The target is the TrkA C-terminal domain-containing protein from Alkalibacterium, possibly just one domain of it.

Target sequence: MLQKKIHQIPKVFEGEVIEFEVSVEPDSDLDGMMARYLRLPYGSKLVKVRRHNNEFIPHQDTVFWSGDELFFTADSGFVSEVKKQLDKLN

Starting nanobody, numbered sequentially like the target: QVKLEESGGGSVQAGGSLRLSCAASGHTSSTYIMGWFRQVPGKEREGVARIKSRTGKTWYADSVRDRFTISQDNAKNTVYLQMNSLKLEDTAIYYCTLLQRTDSPDPREGVVWGQGTQVTVSS

Co-folded model of the target and the binder:
């Protein structure tokens, strides 16, 4: 039986950063979008793209295509909102 | 080798309209995106409008939304940009573009640029 723990996490360290990935779906809004037009909520960044077996740092003129894996970081407090906005585009 | 042929530019007074055309010839995939970027000399190019060939889905820059309309004729691999309610700030060189899928990380790969068409809006 797990003991009940009150896990009050004082966010003195605002630096917990969550990494996650989004696969670009065929015919989504992300499919064919240039990175400069990807609007991200505060506290999030697109940090890497994996295309087939190659990983690279996206340029503002990078065009995403279906099958690309987009790697994001987001502050833990904003992860849910960032994922919701990305789901709308995907 | 894909080639873009642009037409329809010119001069017009503010509040007027122009229609740009861009025809693609050569070997293209069945999945590509056509549209326009524009450039004021001394500034970076900015996207104006795009249309996906397969689905017809469009995108517009906020500065032109509700004034510009992009459409396509897939049988001719041609896109059209109807520009209404033109403003002085719309003065630029308009470049037709075609984006094709690529495996390369180089952002210049898979992009074909037209020669550019001057649009001049005067008061």
């Amino acid at each position: 039986m797990l003991q009940k723990k009150i896990h009050q996490i004082p966010k003195v360290f605002e630096g917990e950063v969550i990494e996650f990935e989004v696969s670009v779906e065929p015919d989504s809004d992300l499919d064919g979008m240039m990175a400069r037009y990807l609007r991200l909520p505060y506290g999030s960044k697109l940090v890497k793209v994996r295309r087939h077996n190659n990983e690279f740092i996206p340029h503002q003129d990078t065009v995403f295509w279906s099958g690309d894996e987009l790697f994001f970081t987001a502050d833990s407090g904003f992860v849910s909102e960032v994922k919701k906005q990305l789901d709308k585009l995907n | 080798q894909v080639k873009l042929e642009e037409s329809g530019g010119g001069s017009v007074q503010a509040g007027g309209s122009l229609r740009l055309s861009c025809a693609a010839s050569g070997h293209t995939s069945s999945t590509y995106i056509m549209g326009w970027f524009r450039q004021v000399p001394g500034k970076e190019r900015e996207g104006v409008a795009r249309i996906k060939s397969r689905t017809g889905k469009t995108w517009y820059a906020d500065s032109v939304r509700d004034r510009f309309t992009i459409s396509q004729d897939n049988a001719k691999n041609t896109v059209y940009l109807q520009m209404n309610s033109l403003k002085l700030e719309d003065t630029a060189i308009y470049y037709c573009t075609l984006l094709q899928r690529t495996d390369s990380p180089d952002p210049r790969e898979g992009v074909v640029w037209g020669q550019g068409t001057q649009v001049t809006v005067s008061s």

All structures here are predicted, and every verdict on binding is computed from them rather than measured.

What does R50->W/D103->E/R108->Y do to the starting nanobody? In CDR2, R50 grazes target G32; in CDR3, D103 packs against and hydrogen-bonds to target H52, while R108 has no stable partner.

Result: The candidate is predicted to bind more tightly and becomes the incumbent, the design that later mutations build on. W50 packs against target M34 and Y37, Y108 meets target H59 and D61 and hydrogen-bonds to the latter, and E103 makes only light contact. The two rings probably fill unused surface, though their contributions cannot be separated.

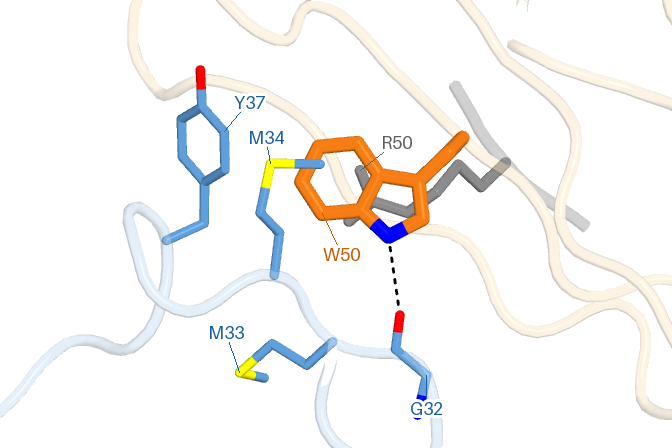
R50->W beside target G32, M33, M34 and Y37, with the old side chain gray, the new one orange and target residues blue. Dashes in these pictures mark polar contacts in a single prediction; the text follows the consensus of the predictions, so the two can differ.

How does P107->Y fare, replacing a CDR3 proline that rests on target H59 and D61?

Result: The predicted effect is negative, so proline stays. Tyrosine retains only target D61, and binder K52 loses its salt bridges to target D27 and D31. Proline's compact, rigid ring may position the loop better.

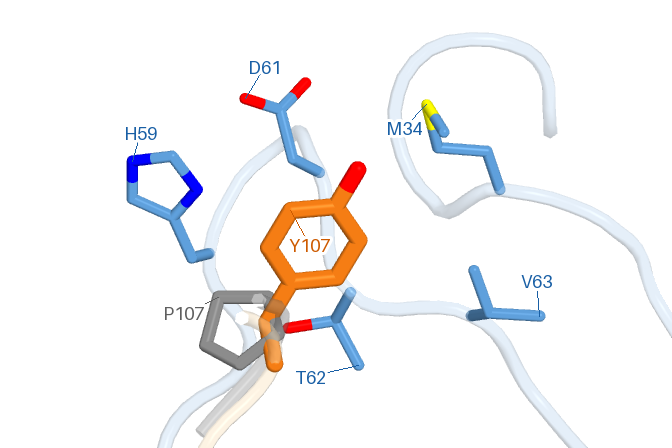
P107->Y with target M34, H59, D61, T62 and V63.

What about S104->E, where the CDR3 backbone hydrogen-bonds to target R51?

Result: It is computed to be unfavorable and is dropped. Despite their opposite charges, glutamate hardly reaches target R51, and the backbone bond disappears. Local loop shape seems to matter more than charge.

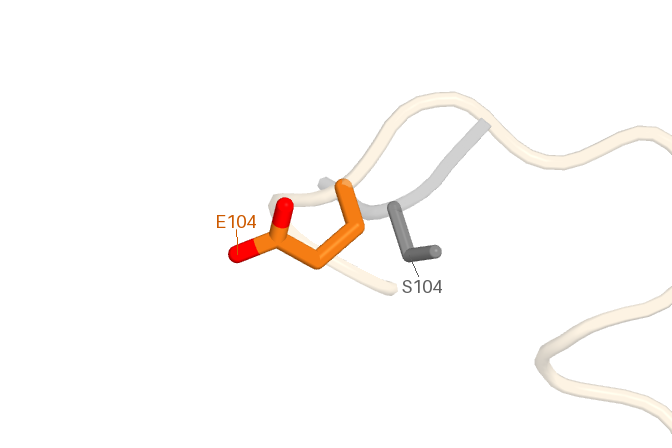
S104->E, with no target residue near enough to draw.

T102 in CDR3 only brushes target R51 and W65. What follows from T102->L?

Result: The candidate is less likely to bind, by the model, and is set aside. Leucine finds no lasting contact, and binder S104 loses its backbone bond to target R51, suggesting a shifted loop.

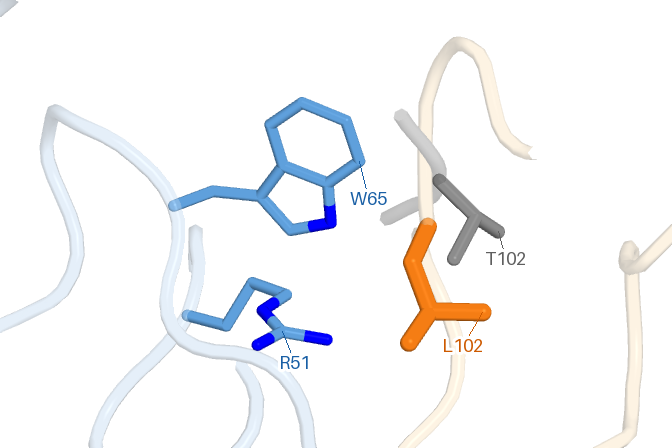
T102->L with target R51 and W65.

What happens with L99->H, at a CDR3 leucine packed against target V63 and W65?

Result: The mutation is predicted to boost binding and joins the incumbent. Histidine keeps target V63 but not W65, and several contacts elsewhere lapse, so the contacts do not explain the gain.

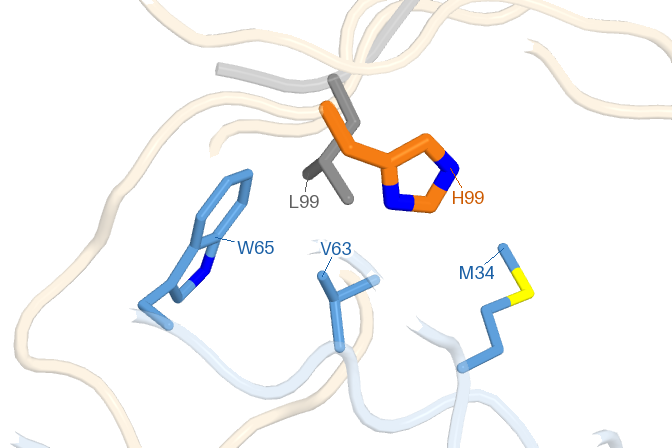
L99->H with target M34, V63 and W65.

How does T31->W/W59->V/T102->K compare? T31 in CDR1 and T102 both skim target W65, T102 also skims target R51, and W59 in CDR2 covers target G32, M33 and Y37.

Result: Binding is predicted to weaken, and none is kept. W31 packs against target D31 and W65, and K102 remains peripheral, but V59 holds only target Y37. Losing tryptophan's broad face at 59 may outweigh the added packing.

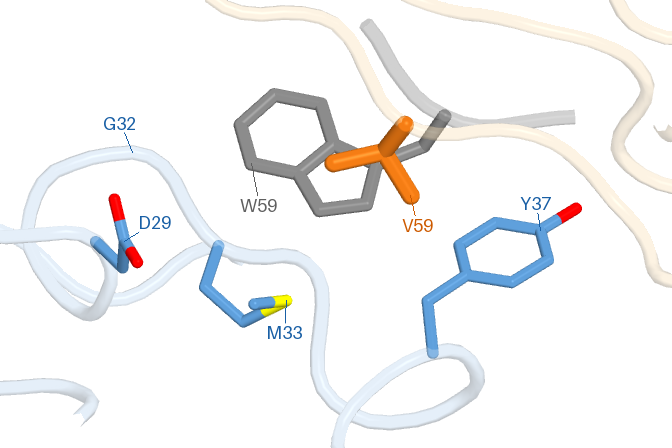
W59->V with target D29, G32, M33 and Y37.

And Q100->Y, at a CDR3 position in slight contact with target W65?

Result: The predicted effect is negative, leaving the incumbent unchanged. Tyrosine gets no firmer hold on target W65. Binder R65 approaches the like-charged target R39, but the contacts offer no clear cause.

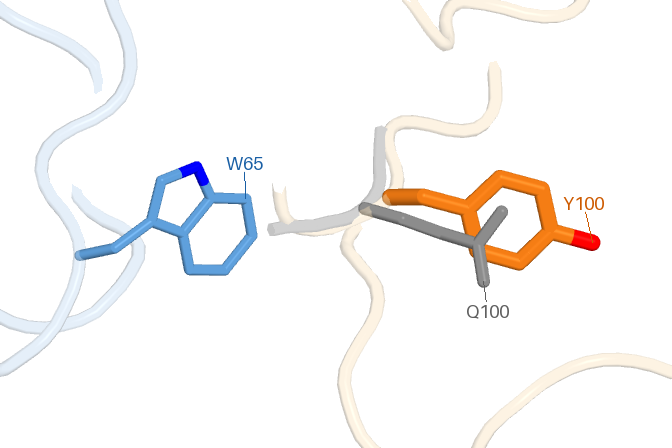
Q100->Y with target W65.

E103 now packs against target H52. What does the reversion E103->D do?

Result: Predicted binding is essentially unchanged, and E103 stays. Aspartate keeps the packing and regains its hydrogen bond to target H52. Either acid serves, so the first candidate's gain probably came from position 50, 108 or both.

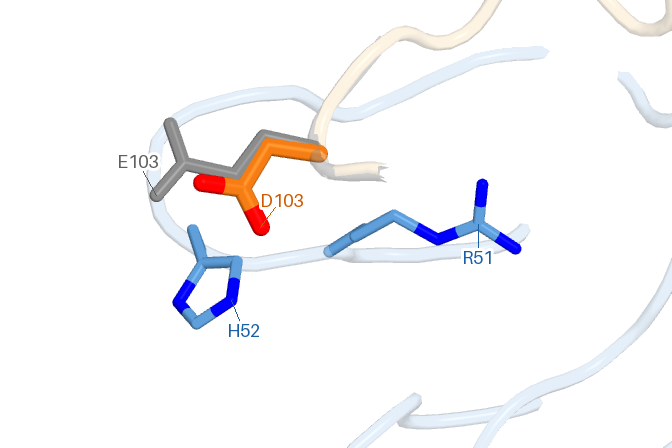
E103->D with target R51 and H52.

What comes of T31->V/P107->K, with T31 at the edge of target W65 and P107 against target H59 and D61?

Result: The pair is computed to be strongly unfavorable and is discarded. V31 stays marginal, while K107 makes no steady contact, even with acidic target D61. Removing proline is the likelier cause, given the earlier tyrosine substitution.

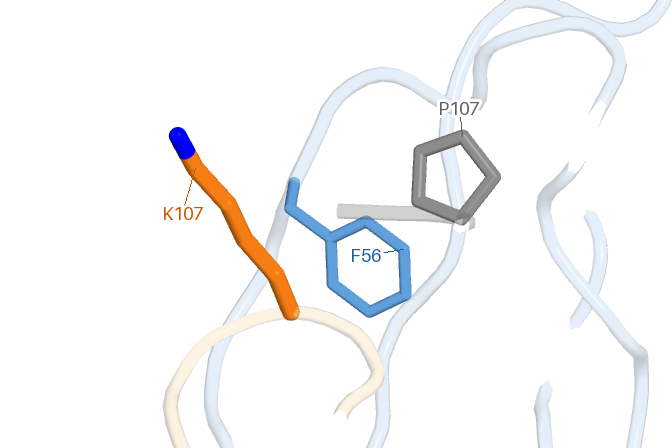
P107->K with target F56, the old binder overlaid on the new pose.

What of S104->G/P107->T, which changes both the residue backbone-bonded to target R51 and the proline on target H59 and D61?

Result: This candidate is predicted to bind far more weakly and is not kept. G104 merely brushes target N54, T107 disengages, and binder Y108 stops packing against target D61. Adding glycine while removing proline plausibly leaves CDR3 too flexible.

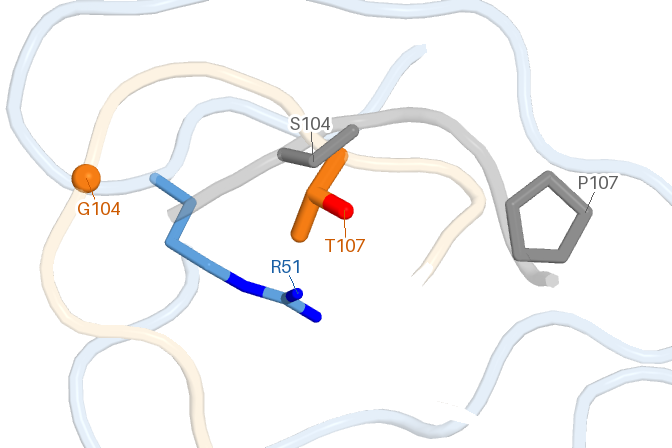
S104->G/P107->T with target R51, the old binder overlaid on the new pose.

How does W50->Y/Q100->R fare, given that W50 packs against target M34 and Y37 and Q100 grazes target W65?

Result: The predicted effect is positive, and both mutations enter the incumbent. Y50 keeps both partners, R100 remains peripheral, and binder G47 regains a backbone hydrogen bond to target Y37. A smaller ring may fit better, but neither mutation can be credited alone.

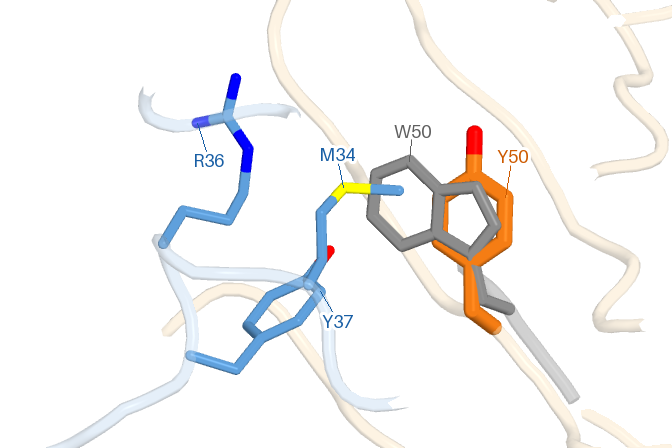
W50->Y with target M34, R36 and Y37.

In CDR2, R54 forms a salt bridge with target D27, and W59 lies over target G32, M33 and Y37. What does R54->T/W59->D do?

Result: It is predicted to diminish binding, so both original residues remain. T54 loses contact, D59 retains only target Y37, and binder K52 loses its bridge to target D27. Trading positive charge and an aromatic face for an acid probably suits this acidic target loop poorly.

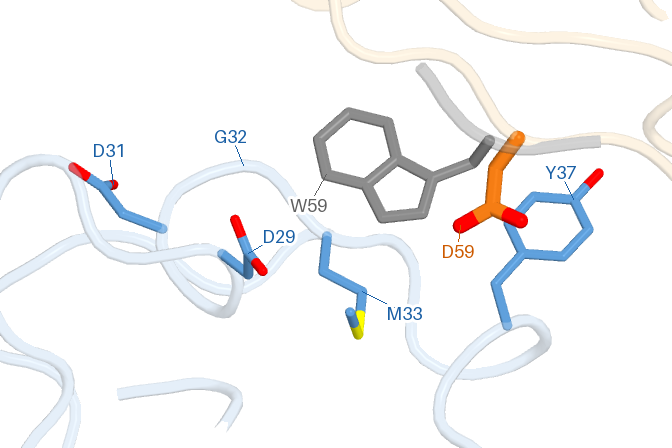
W59->D with target D29, D31, G32, M33 and Y37.

What about R100->Y/Y108->L, where R100 skims target W65 and Y108 packs against and hydrogen-bonds to target D61?

Result: The model makes this candidate much less likely to bind, and it is dropped. Y100 stays marginal, and L108, which has no hydroxyl to offer, loses target D61. That loss probably matters, although tyrosine at 100 was also unfavorable alone.

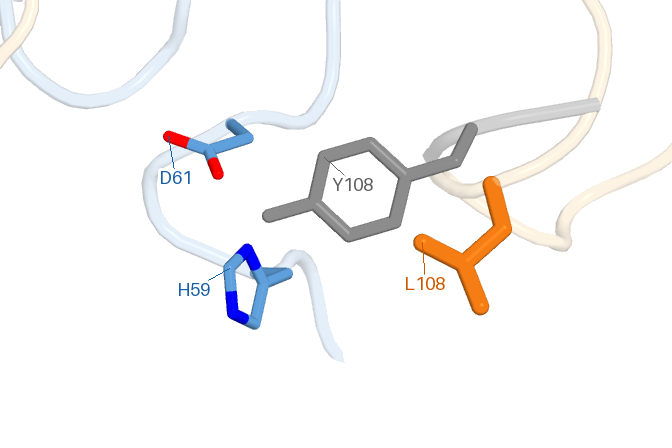
Y108->L with target H59 and D61.

P105 in CDR3 sits against target F56. How does P105->V compare?

Result: The predicted effect is neutral, and the incumbent stands. Valine keeps target F56 and adds N54, suggesting that another small nonpolar side chain can do this proline's job.

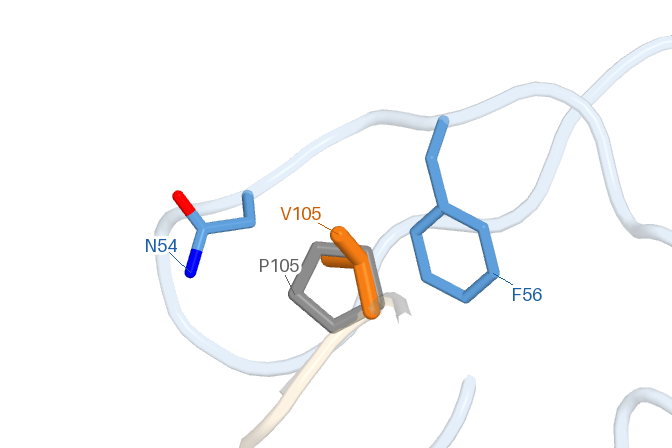
P105->V with target N54 and F56.

What happens when Y50->R puts the starting arginine in place of the ring on target M34 and Y37?

Result: The mutation is computed to be unfavorable, so tyrosine stays. Arginine touches target M34 but loses Y37, consistent with a ring being better at spanning both.

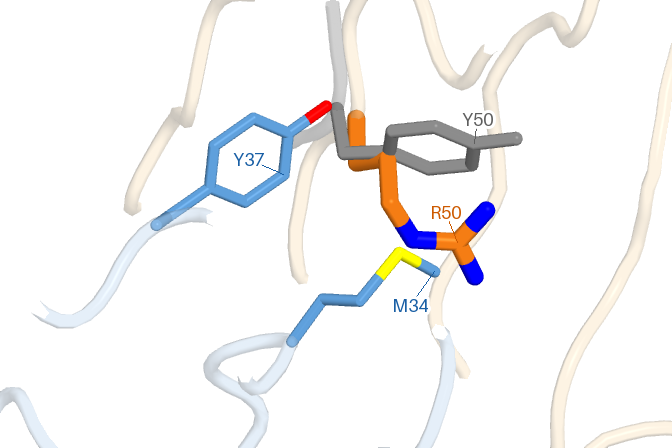
Y50->R with target M34 and Y37.

And Y50->H, at the same tyrosine packed against target M34 and Y37?

Result: The candidate is predicted to bind more tightly and takes over as incumbent. Histidine keeps both contacts and hydrogen-bonds to target Y37, while the nearby backbone bond to that residue moves from binder G47 to A49. A compact ring that can also hydrogen-bond appears well matched here.

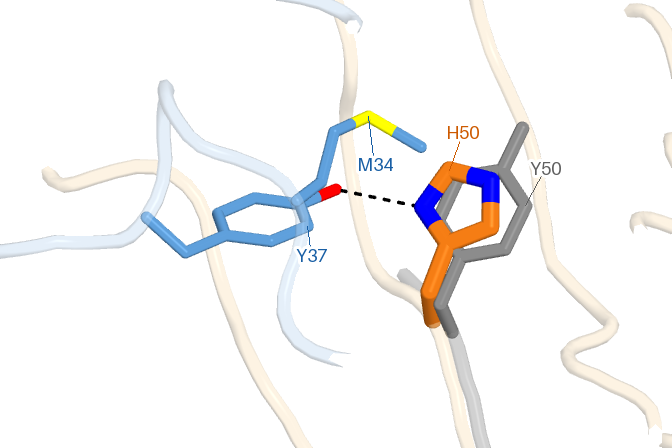
Y50->H with target M34 and Y37.

What does H50->V/T55->S do, with H50 engaging target M34 and Y37, and T55 in CDR2 lightly touching target D27?

Result: The predicted effect is negative, and neither is adopted. V50 packs only against target Y37, without the hydrogen bond, S55 loses contact, and binder K52 gives up its bridges to target D27 and D31. Losing the ring is a plausible cause, though it is not isolated.

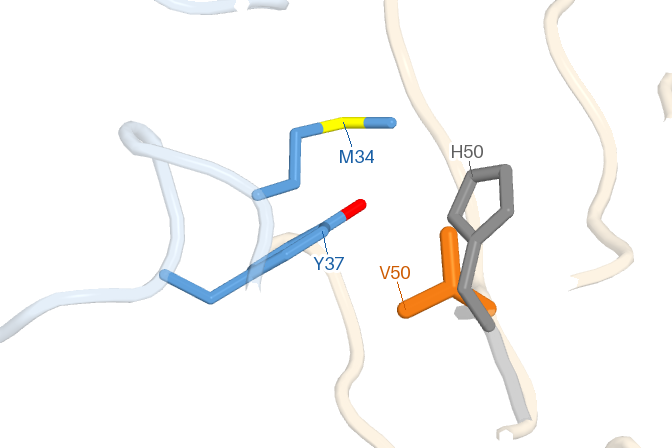
H50->V with target M34 and Y37.

Which design comes out best overall? The one carrying R50->H/L99->H/Q100->R/D103->E/R108->Y, which has a confidently modelled interface and is predicted to bind far more tightly than the start.

Its sequence: QVKLEESGGGSVQAGGSLRLSCAASGHTSSTYIMGWFRQVPGKEREGVAHIKSRTGKTWYADSVRDRFTISQDNAKNTVYLQMNSLKLEDTAIYYCTLHRRTESPDPYEGVVWGQGTQVTVSS

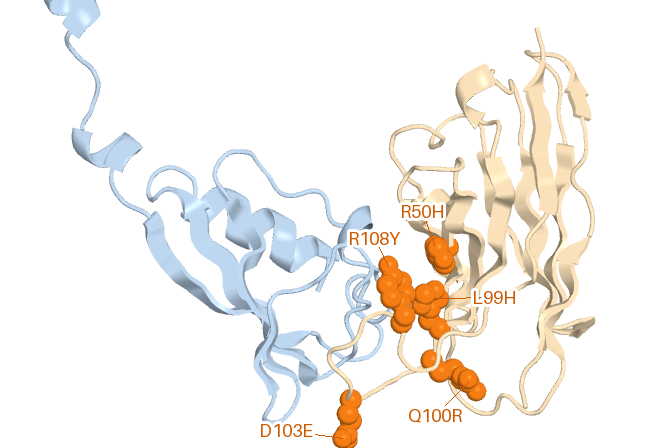
The final complex, with the target pale blue, the binder pale orange and side chains that differ from the start as orange spheres.

What does this target want from a binder? In CDR2, the predictions favor a ring at 50 against target M34 and Y37, with histidine the best tried, and tryptophan at 59 over target G32, M33 and Y37. Positive side chains at 52, 54 and 57 pair with the acidic loop containing target D27, D29 and D31.

In CDR3, they favor histidine at 99 against target M34 and V63, serine at 104 with its backbone bonded to target R51, and proline at 107 and tyrosine at 108 beside target D61. Binder R101, never varied, packs against target W65 and hydrogen-bonds to S66. Position 103 accepts either acid, and 105 takes proline or valine.

The predictions argue against replacing binder P107, S104 or Y108, removing the rings at 50 or 59, or adding bulk through tyrosine at 100 or leucine at 102. Evidence for 54, 59 and 108 comes only from combined mutations and is less certain.